The starting design is a 91-residue helical minibinder set against a universal stress protein from Natronomonas.

Target sequence: MHVLVPIDGSDASMRALDEAFESEPMHVTALTVIDPTDPSYVAPEELPADAPATYPGASDAWWEAARDQAKQVCTEARERDPGVPLETEIEEGDPADIILSYVDEADVDAVVLGSHGHGGYTDATLGTVADEVSRKADTTVTLVR

Starting binder sequence: SYERYAFVAYIAYRKVMANQYILLDLEDLLSEEDINYYLAQVKNYIEIFKYYAAKVKTKEAEEAYKEMIDFVKENKGSEELKEILLSYLLN

Predicted starting complex, target first:
């Protein structure tokens, strides 16, 4: 059983990763997606001076910070010492699109998602990524709160 | 770079379309709080799209912008939401 777990460093995404490990799969892929439209992906105080706060992906410096953060998220996943085979991947793009493409192109048996990303505060809504993936994926999708 | 800007514009376009779909096609499932959340999200993504589209000025960006507008105009959803979305798109 190959399980895909999208991660962004949020508490919800890391709980989803732990849940996937506890199901004792044959293989876990922890996938982080650098989203240049997400203002919360890089902390505001770490934004380069030439990156406008409204338009995150405008500069090479923003991309360098985003890649460093993605690497750190992958390191945090590996440090959880899962006891199962773990692969970490970094992609760039729209998270829902990347997740759905990965499911279509790999033999992914299940996706385990946090129900919210970094910006998902409201009790009233699933994050847009979790909503789109749940509706469109051709495999089992588990949402972890 | 030019390729980065086109890439970000494409991502923003996808998010505009996804949020417009939720607002207009799934409105009956949304609370007022949900509607306000998705309106804020789509407004932000339209601004990001316009910023990057203006830098690349490709045929693809022009077609994406038209698709965003046409989706709203042709949708049978709430006239109030359509007016708000068109105001975001057209300024």
């Amino acid at each position: 059983m190959h399980v895909l777990v999208p991660i962004d460093g949020s508490d919800a995404s890391m709980r989803a990763l732990d849940e996937a490990f506890e199901s004792e799969p044959m293989h876990v892929t922890a996938l982080t997606v650098i989203d240049p439209t997400d203002p919360s992906y890089v902390a505001p105080e770490e934004l380069p001076a030439d990156a406008p706060a409204t338009y995150p992906g405008a500069s090479d410096a923003w991309w360098e910070a985003a890649r460093d953060q993605a690497k750190q998220v992958c390191t945090e996943a590996r440090e959880r010492d899962p006891g199962v085979p773990l692969e970490t991947e970094i992609e760039e793009g729209d998270p829902a699109d990347i997740i759905l493409s990965y499911v279509d192109e790999a033999d992914v048996d299940a996706v385990v998602l946090g129900s919210h990303g970094h910006g998902g505060y409201t009790d009233a809504t699933l994050g847009t990524v979790a909503d789109e993936v749940s509706r469109k994926a051709d495999t089992t999708v588990t949402l972890v709160r | 770079s030019y390729e980065r800007y086109a890439f970000v514009a494409y991502i923003a376009y996808r998010k505009v379309m996804a949020n417009q779909y939720i607002l207009l096609d799934l409105e009956d499932l949304l609370s007022e709080e949900d509607i306000n959340y998705y309106l804020a999200q789509v407004k932000n993504y339209i601004e990001i799209f316009k910023y990057y589209a203006a830098k690349v000025k490709t045929k693809e960006a022009e077609e994406a912008y038209k698709e965003m507008i046409d989706f709203v105009k042709e949708n049978k959803g709430s006239e109030e939401l359509k007016e708000i979305l068109l105001s975001y798109l057209l300024n």

The binder's first helix lays F7, V8 and I11 across a target surface formed by P36, T37, W63 and E92 to D94. Farther along, binder R14 forms salt bridges with target D94 and E132, and binder K15 with target D35. From the second helix, I48 rests against target T37, while Y51 and Y52 meet the target loop from Y55 to A58.

All structures and binding outcomes here come from computation, not experiment. Changes are always to the binder, and each design is built on and compared with the running best.

## Design 1

What does V8I do in the first helix?

Result: The modelled interface improves, and V8I is carried forward. Valine touches target P36; isoleucine keeps that contact and also reaches G57. The extra carbon probably fills space beside this loop, although binder Y52 loses its hydrogen bonds to the backbone of target G57 and A58.

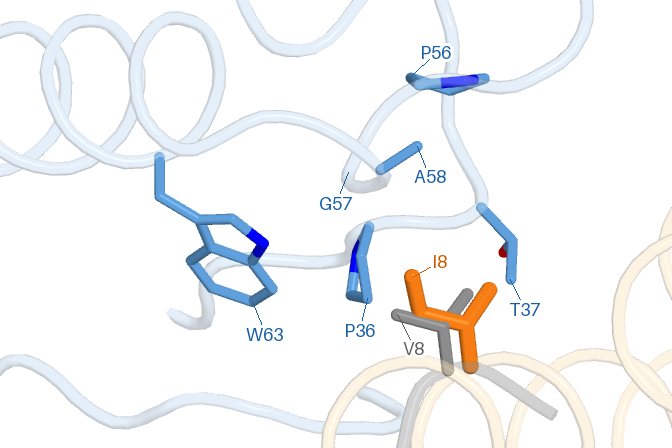
V8I near target P36, G57 and A58, with the old side chain in gray, the new one in orange and target residues in blue. The close-ups each come from a single predicted structure, whose polar contacts are dashed; the description keeps to bonds found in a majority of the models.

## Design 2

How does I11L, a swap between isomers, fare?

Result: The modelled interface deteriorates sharply. Leucine retains target P36, G93 and D94 but loses T37, and binder F7 lets go of target E92. New contacts from the second helix do not compensate. Leucine branches farther from the backbone than isoleucine, a shape that may fit this site poorly.

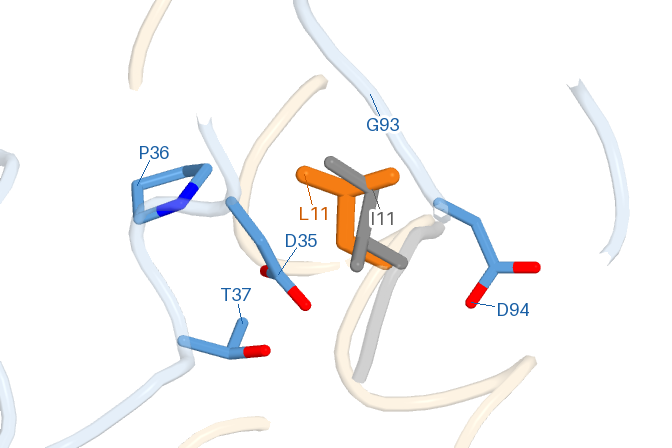
I11L among target P36, T37, G93 and D94.

## Design 3

What happens with two new aromatic rings, R4F/I48F?

Result: The modelled interface is essentially unchanged. Binder R4, which in the running best lies against target A58 and W63 and pairs with D60, becomes a phenylalanine that only grazes G57 and W63. F48 adds target P56 to its existing neighbors T37 and Y55. A loss and a gain may cancel, or neither may matter much.

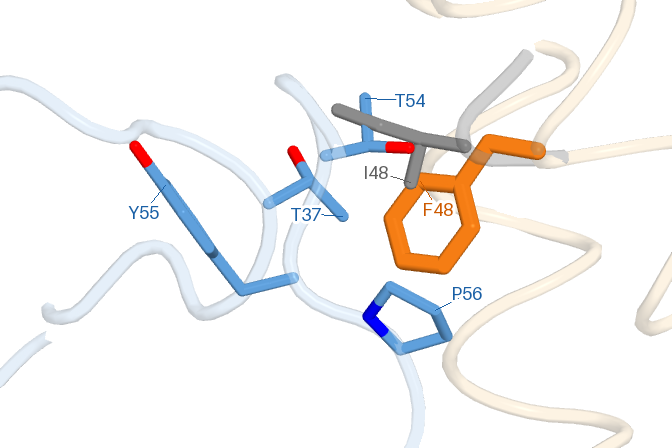
I48F beside target T37, Y55 and P56.

## Design 4

How does the first helix respond to R4L/I22V?

Result: There is no appreciable change in the modelled interface. L4 keeps target W63 but gives up A58 and the D60 salt bridge, while the shorter V22 draws back from target T128 and D131. That salt bridge again appears dispensable.

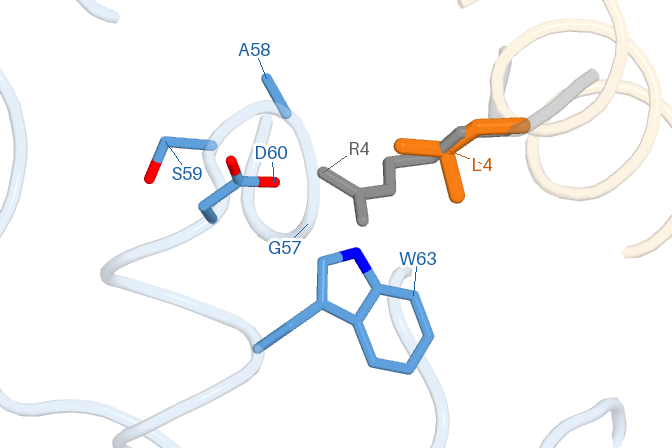
R4L near target A58, D60 and W63.

## Design 5

Does L26M make a difference?

Result: The modelled interface holds steady. Leucine and methionine both merely brush target D131, so the more flexible side chain seems to have little to act on.

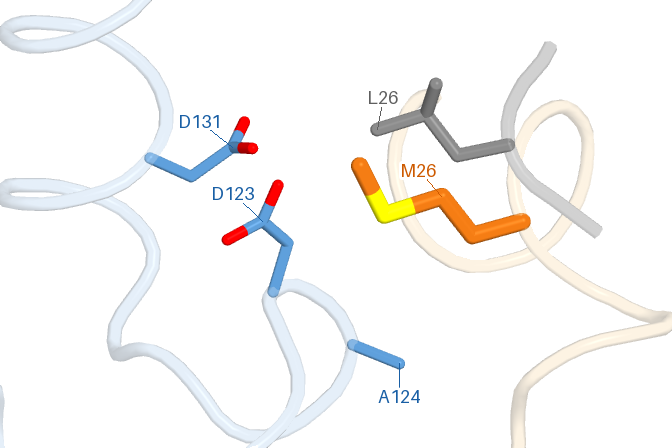
L26M near target D131.

## Design 6

What follows from replacing two tyrosines with Y10K/Y21M?

Result: The modelled interface stays about level. Binder Y10 only skims target D97, and lysine finds no lasting partner despite that nearby negative charge. M21 loses the tyrosine's contact with target R135. Neither ring looks essential, though new hydrogen bonds from binder N19 and Y52 could mask a cost.

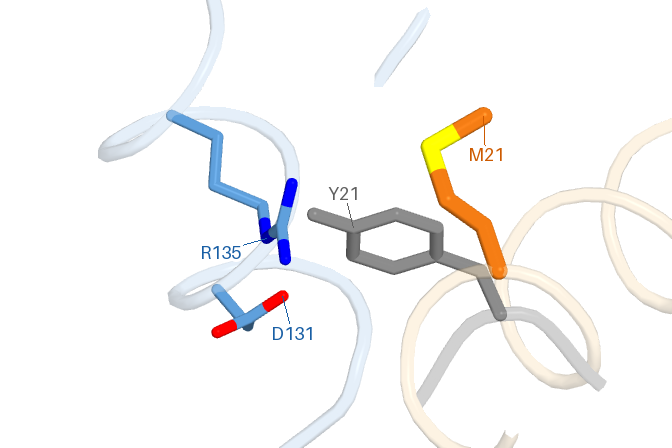
Y21M near target D131 and R135.

## Design 7

What does the charge reversal R14E do?

Result: It makes the modelled interface deteriorate. Arginine lies against target D94 and D97 and forms salt bridges with D94 and E132. Glutamate loses these and puts a negative charge near D97. Lost attraction and added repulsion in this acidic patch are the likely causes.

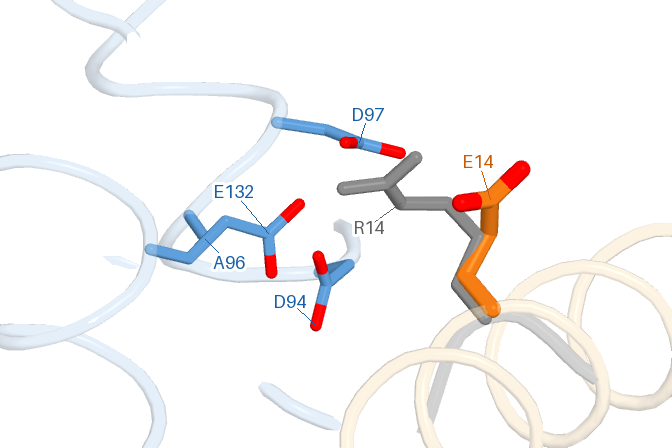
R14E facing target D94, D97 and E132.

## Design 8

What is the effect of trimming two side chains with I11V/Y88F?

Result: The modelled interface improves, and both changes join V8I in the running best. V11 keeps isoleucine's contacts with target P36, T37, G93 and D94. Binder R14 gains a salt bridge with target D97 and binder Y37 reaches target T125, though binder I8 leaves P36.

Valine, like isoleucine and unlike leucine, branches right next to the backbone, which may be what this site prefers. Position 88 has no lasting target contact in either form, making I11V the likelier contributor, but the two are not tested apart.

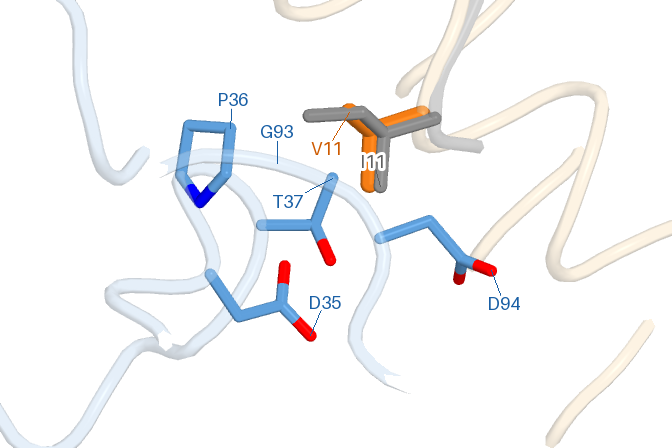
I11V among target P36, T37, G93 and D94.

## Design 9

Where does Y5D/R14Y lead?

Result: The modelled interface deteriorates severely, and the binder can no longer be placed reliably, so new contacts cannot be read. Beforehand, binder Y5 only grazes target A58, while R14 pairs with target D94, D97 and E132. Losing that positive charge is a plausible cause, but the added aspartate may share the blame.

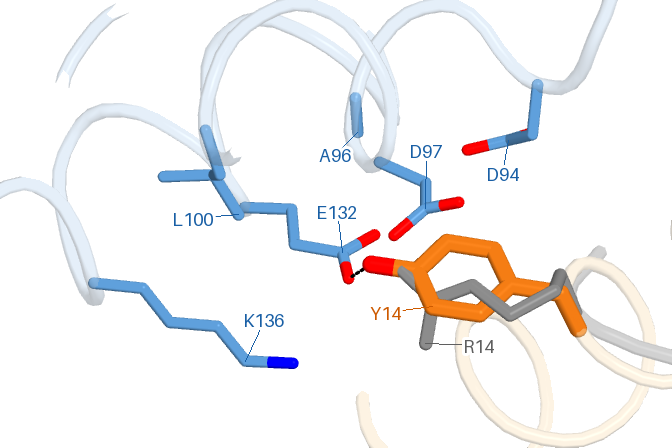
R14Y with target D94, D97, E132 and K136.

## Design 10

How does R14K/E33P compare?

Result: Here the modelled interface deteriorates. K14 keeps the salt bridge to target D97 but not those to D94 and E132, suggesting that arginine's broad charged tip serves several acids better than lysine's compact one. P33 loses a faint contact with target T122 and could also disturb the second helix, so the cost cannot be assigned to lysine alone.

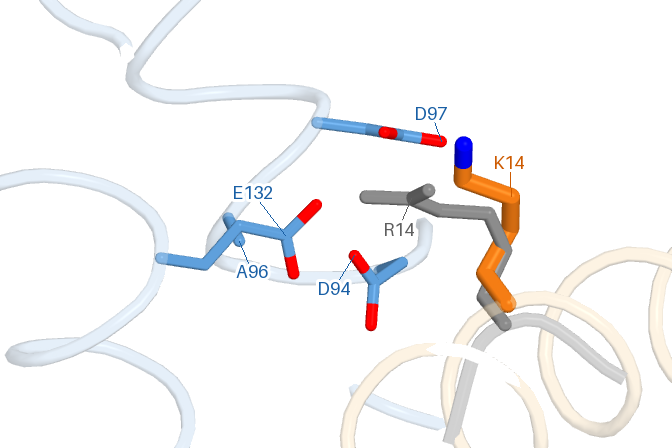
R14K facing target D94, D97 and E132.

## Design 11

What comes of F7L/N19G?

Result: The pair causes the modelled interface to deteriorate. L7 keeps target P36 and W63 but falls short of E92 and G93, which the ring reaches. G19 gives up a slight touch on target T128, and glycine tends to destabilize helices. Either change could be responsible on this evidence.

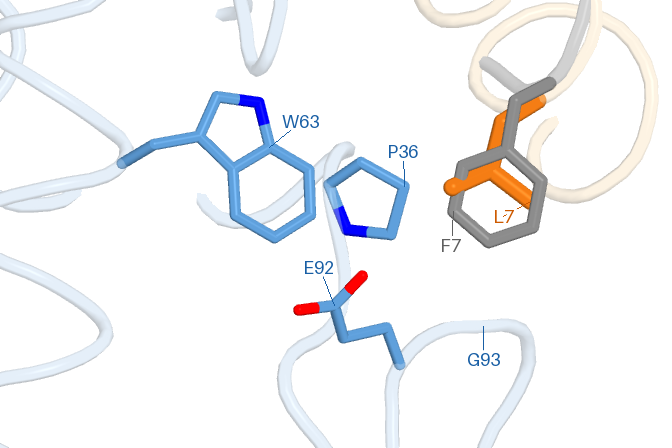
F7L with target P36, W63, E92 and G93.

## Design 12

How does the binder take A12P/L26M?

Result: A large deterioration of the modelled interface follows. Position 12 trades a marginal contact with target T37 for one with Y55, and M26 drifts from target D131. Along the same helix, binder R4 loses target W63, I8 loses G57, and R14 loses its D97 salt bridge.

Since L26M alone was neutral earlier, proline is the likely cause. It cannot donate a backbone hydrogen bond and may distort the helix that carries so much of the interface.

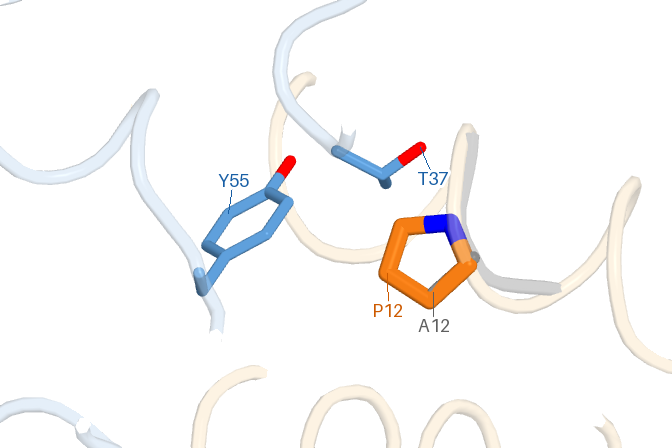
A12P near target T37 and Y55.

## Design 13

Does removing a negative charge with E47T matter?

Result: The modelled interface is much the same. Neither side chain holds a contact with the target, so its acidity probably has little influence here. Binder Y52 loses a hydrogen bond to the backbone of target P56 without evident cost.

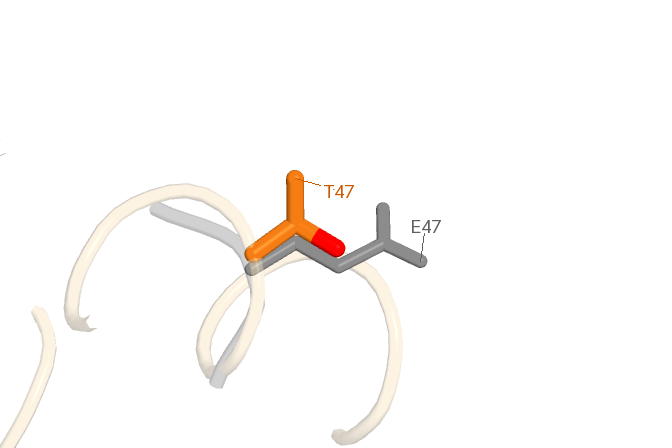
E47T, with no target residue close enough to be drawn.

## Design 14

What do two added arginines, Y21R/N44R, bring to this acidic target?

Result: They leave the modelled interface about where it was. R21 gains a salt bridge with target D131 but remains beside target R135, now a like charge. R44 exchanges asparagine's hydrogen bond to target T54 for one to the T37 backbone, and touches P39. These look like even trades.

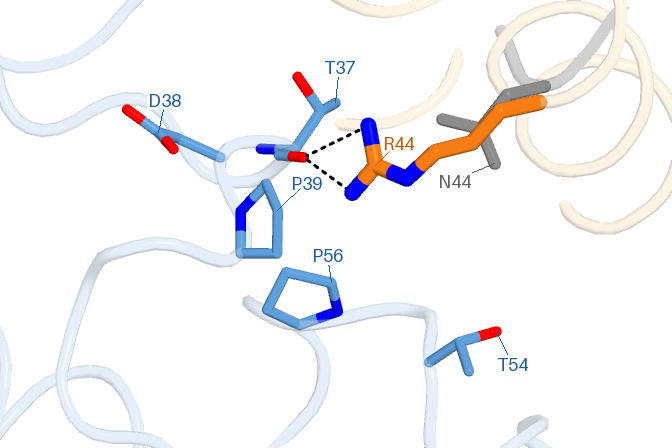
N44R near target T37, P39 and T54.

## Design 15

What does F7L do on its own?

Result: The modelled interface neither improves nor deteriorates noticeably. Leucine again keeps target P36 and W63 and loses E92 and G93, while binder I8 regains P36 and binder I48 meets target Y55. A smaller hydrophobic residue seems sufficient here, which points to N19G, alone or in combination, as the problem in design 11.

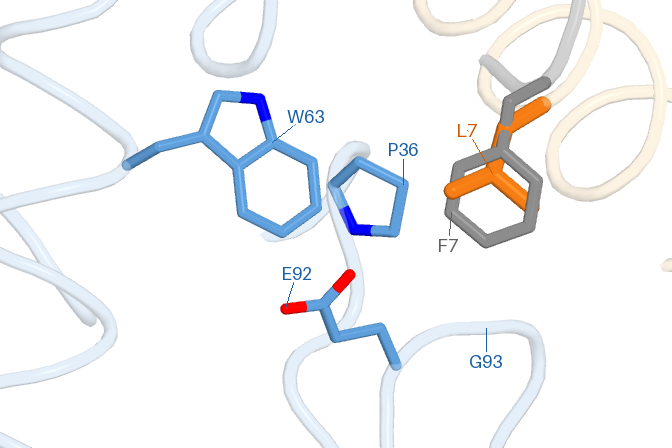
F7L on its own, with target P36, W63, E92 and G93.

## Design 16

How do the conservative changes I8L/D34E play out?

Result: The modelled interface deteriorates. L8 keeps target G57 and A58 and adds P36, so its contacts do not explain the decline. The longer E34 loses aspartate's hydrogen bond to target T125, and binder Y37 slips off T125 too. That lost bond may be the cost, but neither change is isolated.

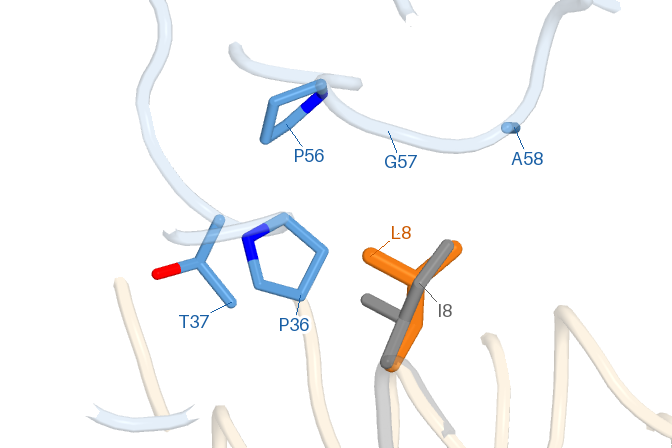
I8L near target P36, G57 and A58.

## Design 17

What does A9V/I48L do across the two helices?

Result: With this pair the modelled interface improves, and both changes enter the running best. L48 keeps target T37 and adds P56, a good nonpolar partner for leucine. Binder Y5 settles against target A58, although binder Y51 leaves target Y55. Position 9 has no lasting target contact before or after, so any effect there is probably indirect. The credit stays with the pair, especially as F48 also reached P56 without a net gain.

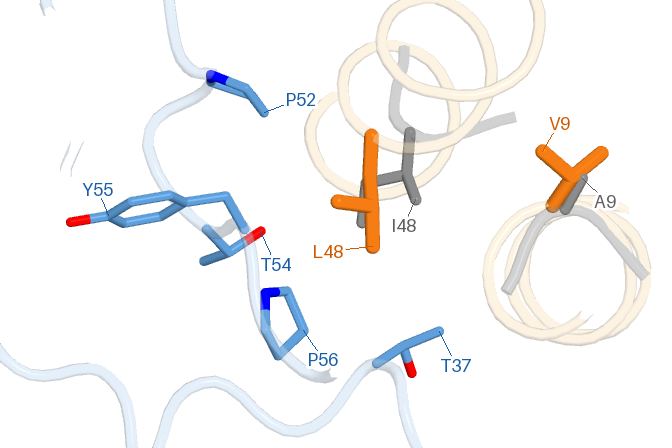
I48L and A9V, with target T37, Y55 and P56.

## Design 18

What happens when L48K puts a charge beside these target loops?

Result: The modelled interface deteriorates, and leucine stays. K48 still touches target T37, exchanges P56 for Y55, and forms hydrogen bonds with the T37 backbone and, through its own backbone, with Y55. Binder R4 and Y5 both leave target A58. The new bonds may not repay the cost of partly burying a charge with no acidic partner.

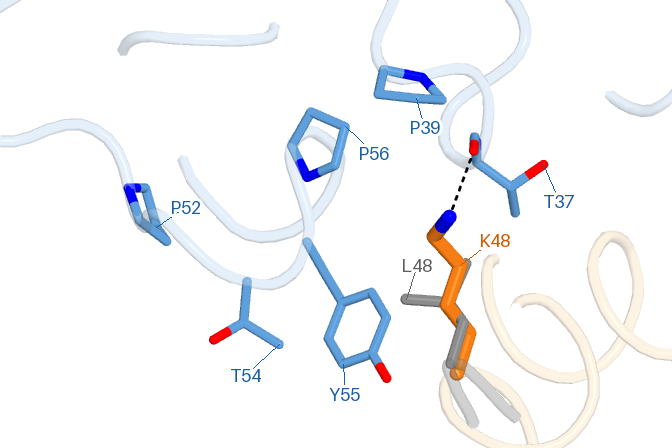
L48K near target T37, Y55 and P56.

## What this target wants

The best design overall is design 17, carrying V8I/A9V/I11V/I48L/Y88F. Its modelled interface is greatly improved over the start and is predicted with confidence.

Final binder sequence: SYERYAFIVYVAYRKVMANQYILLDLEDLLSEEDINYYLAQVKNYIELFKYYAAKVKTKEAEEAYKEMIDFVKENKGSEELKEILLSFLLN

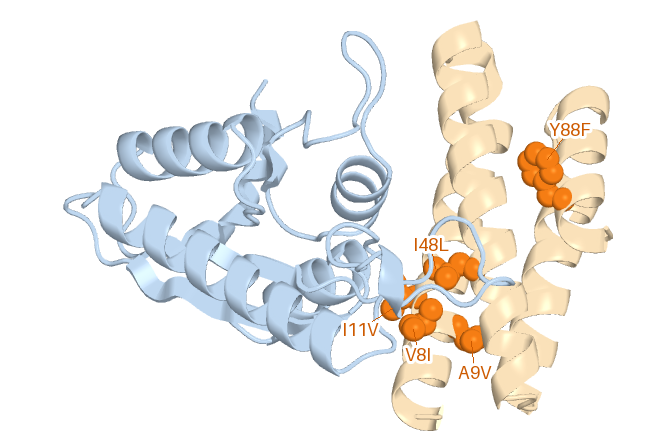
The whole final complex, with the target in pale blue, the binder in pale orange and side chains that differ from the start as orange spheres.

The predictions favor an intact first helix with closely fitted hydrophobic side chains: isoleucine at binder position 8 against target G57 and A58, and valine or isoleucine at 11 against target P36, T37, G93 and D94. Position 7 accepts phenylalanine or leucine beside target P36 and W63. At 14 they favor arginine, which spans target D94, D97 and E132. On the second helix, they favor an uncharged hydrophobic residue at 48, with leucine in the best design, and more tentatively aspartate at 34 for its bond to target T125.

Binder positions 4, 10, 21, 22, 26, 44 and 47 tolerate the changes tried, and extra salt bridges or hydrogen bonds do not by themselves raise predicted binding. The predictions argue against leucine at 11, glutamate at 14 and lysine at 48, and, with less certainty, against helix breakers such as proline at 12 or glycine at 19.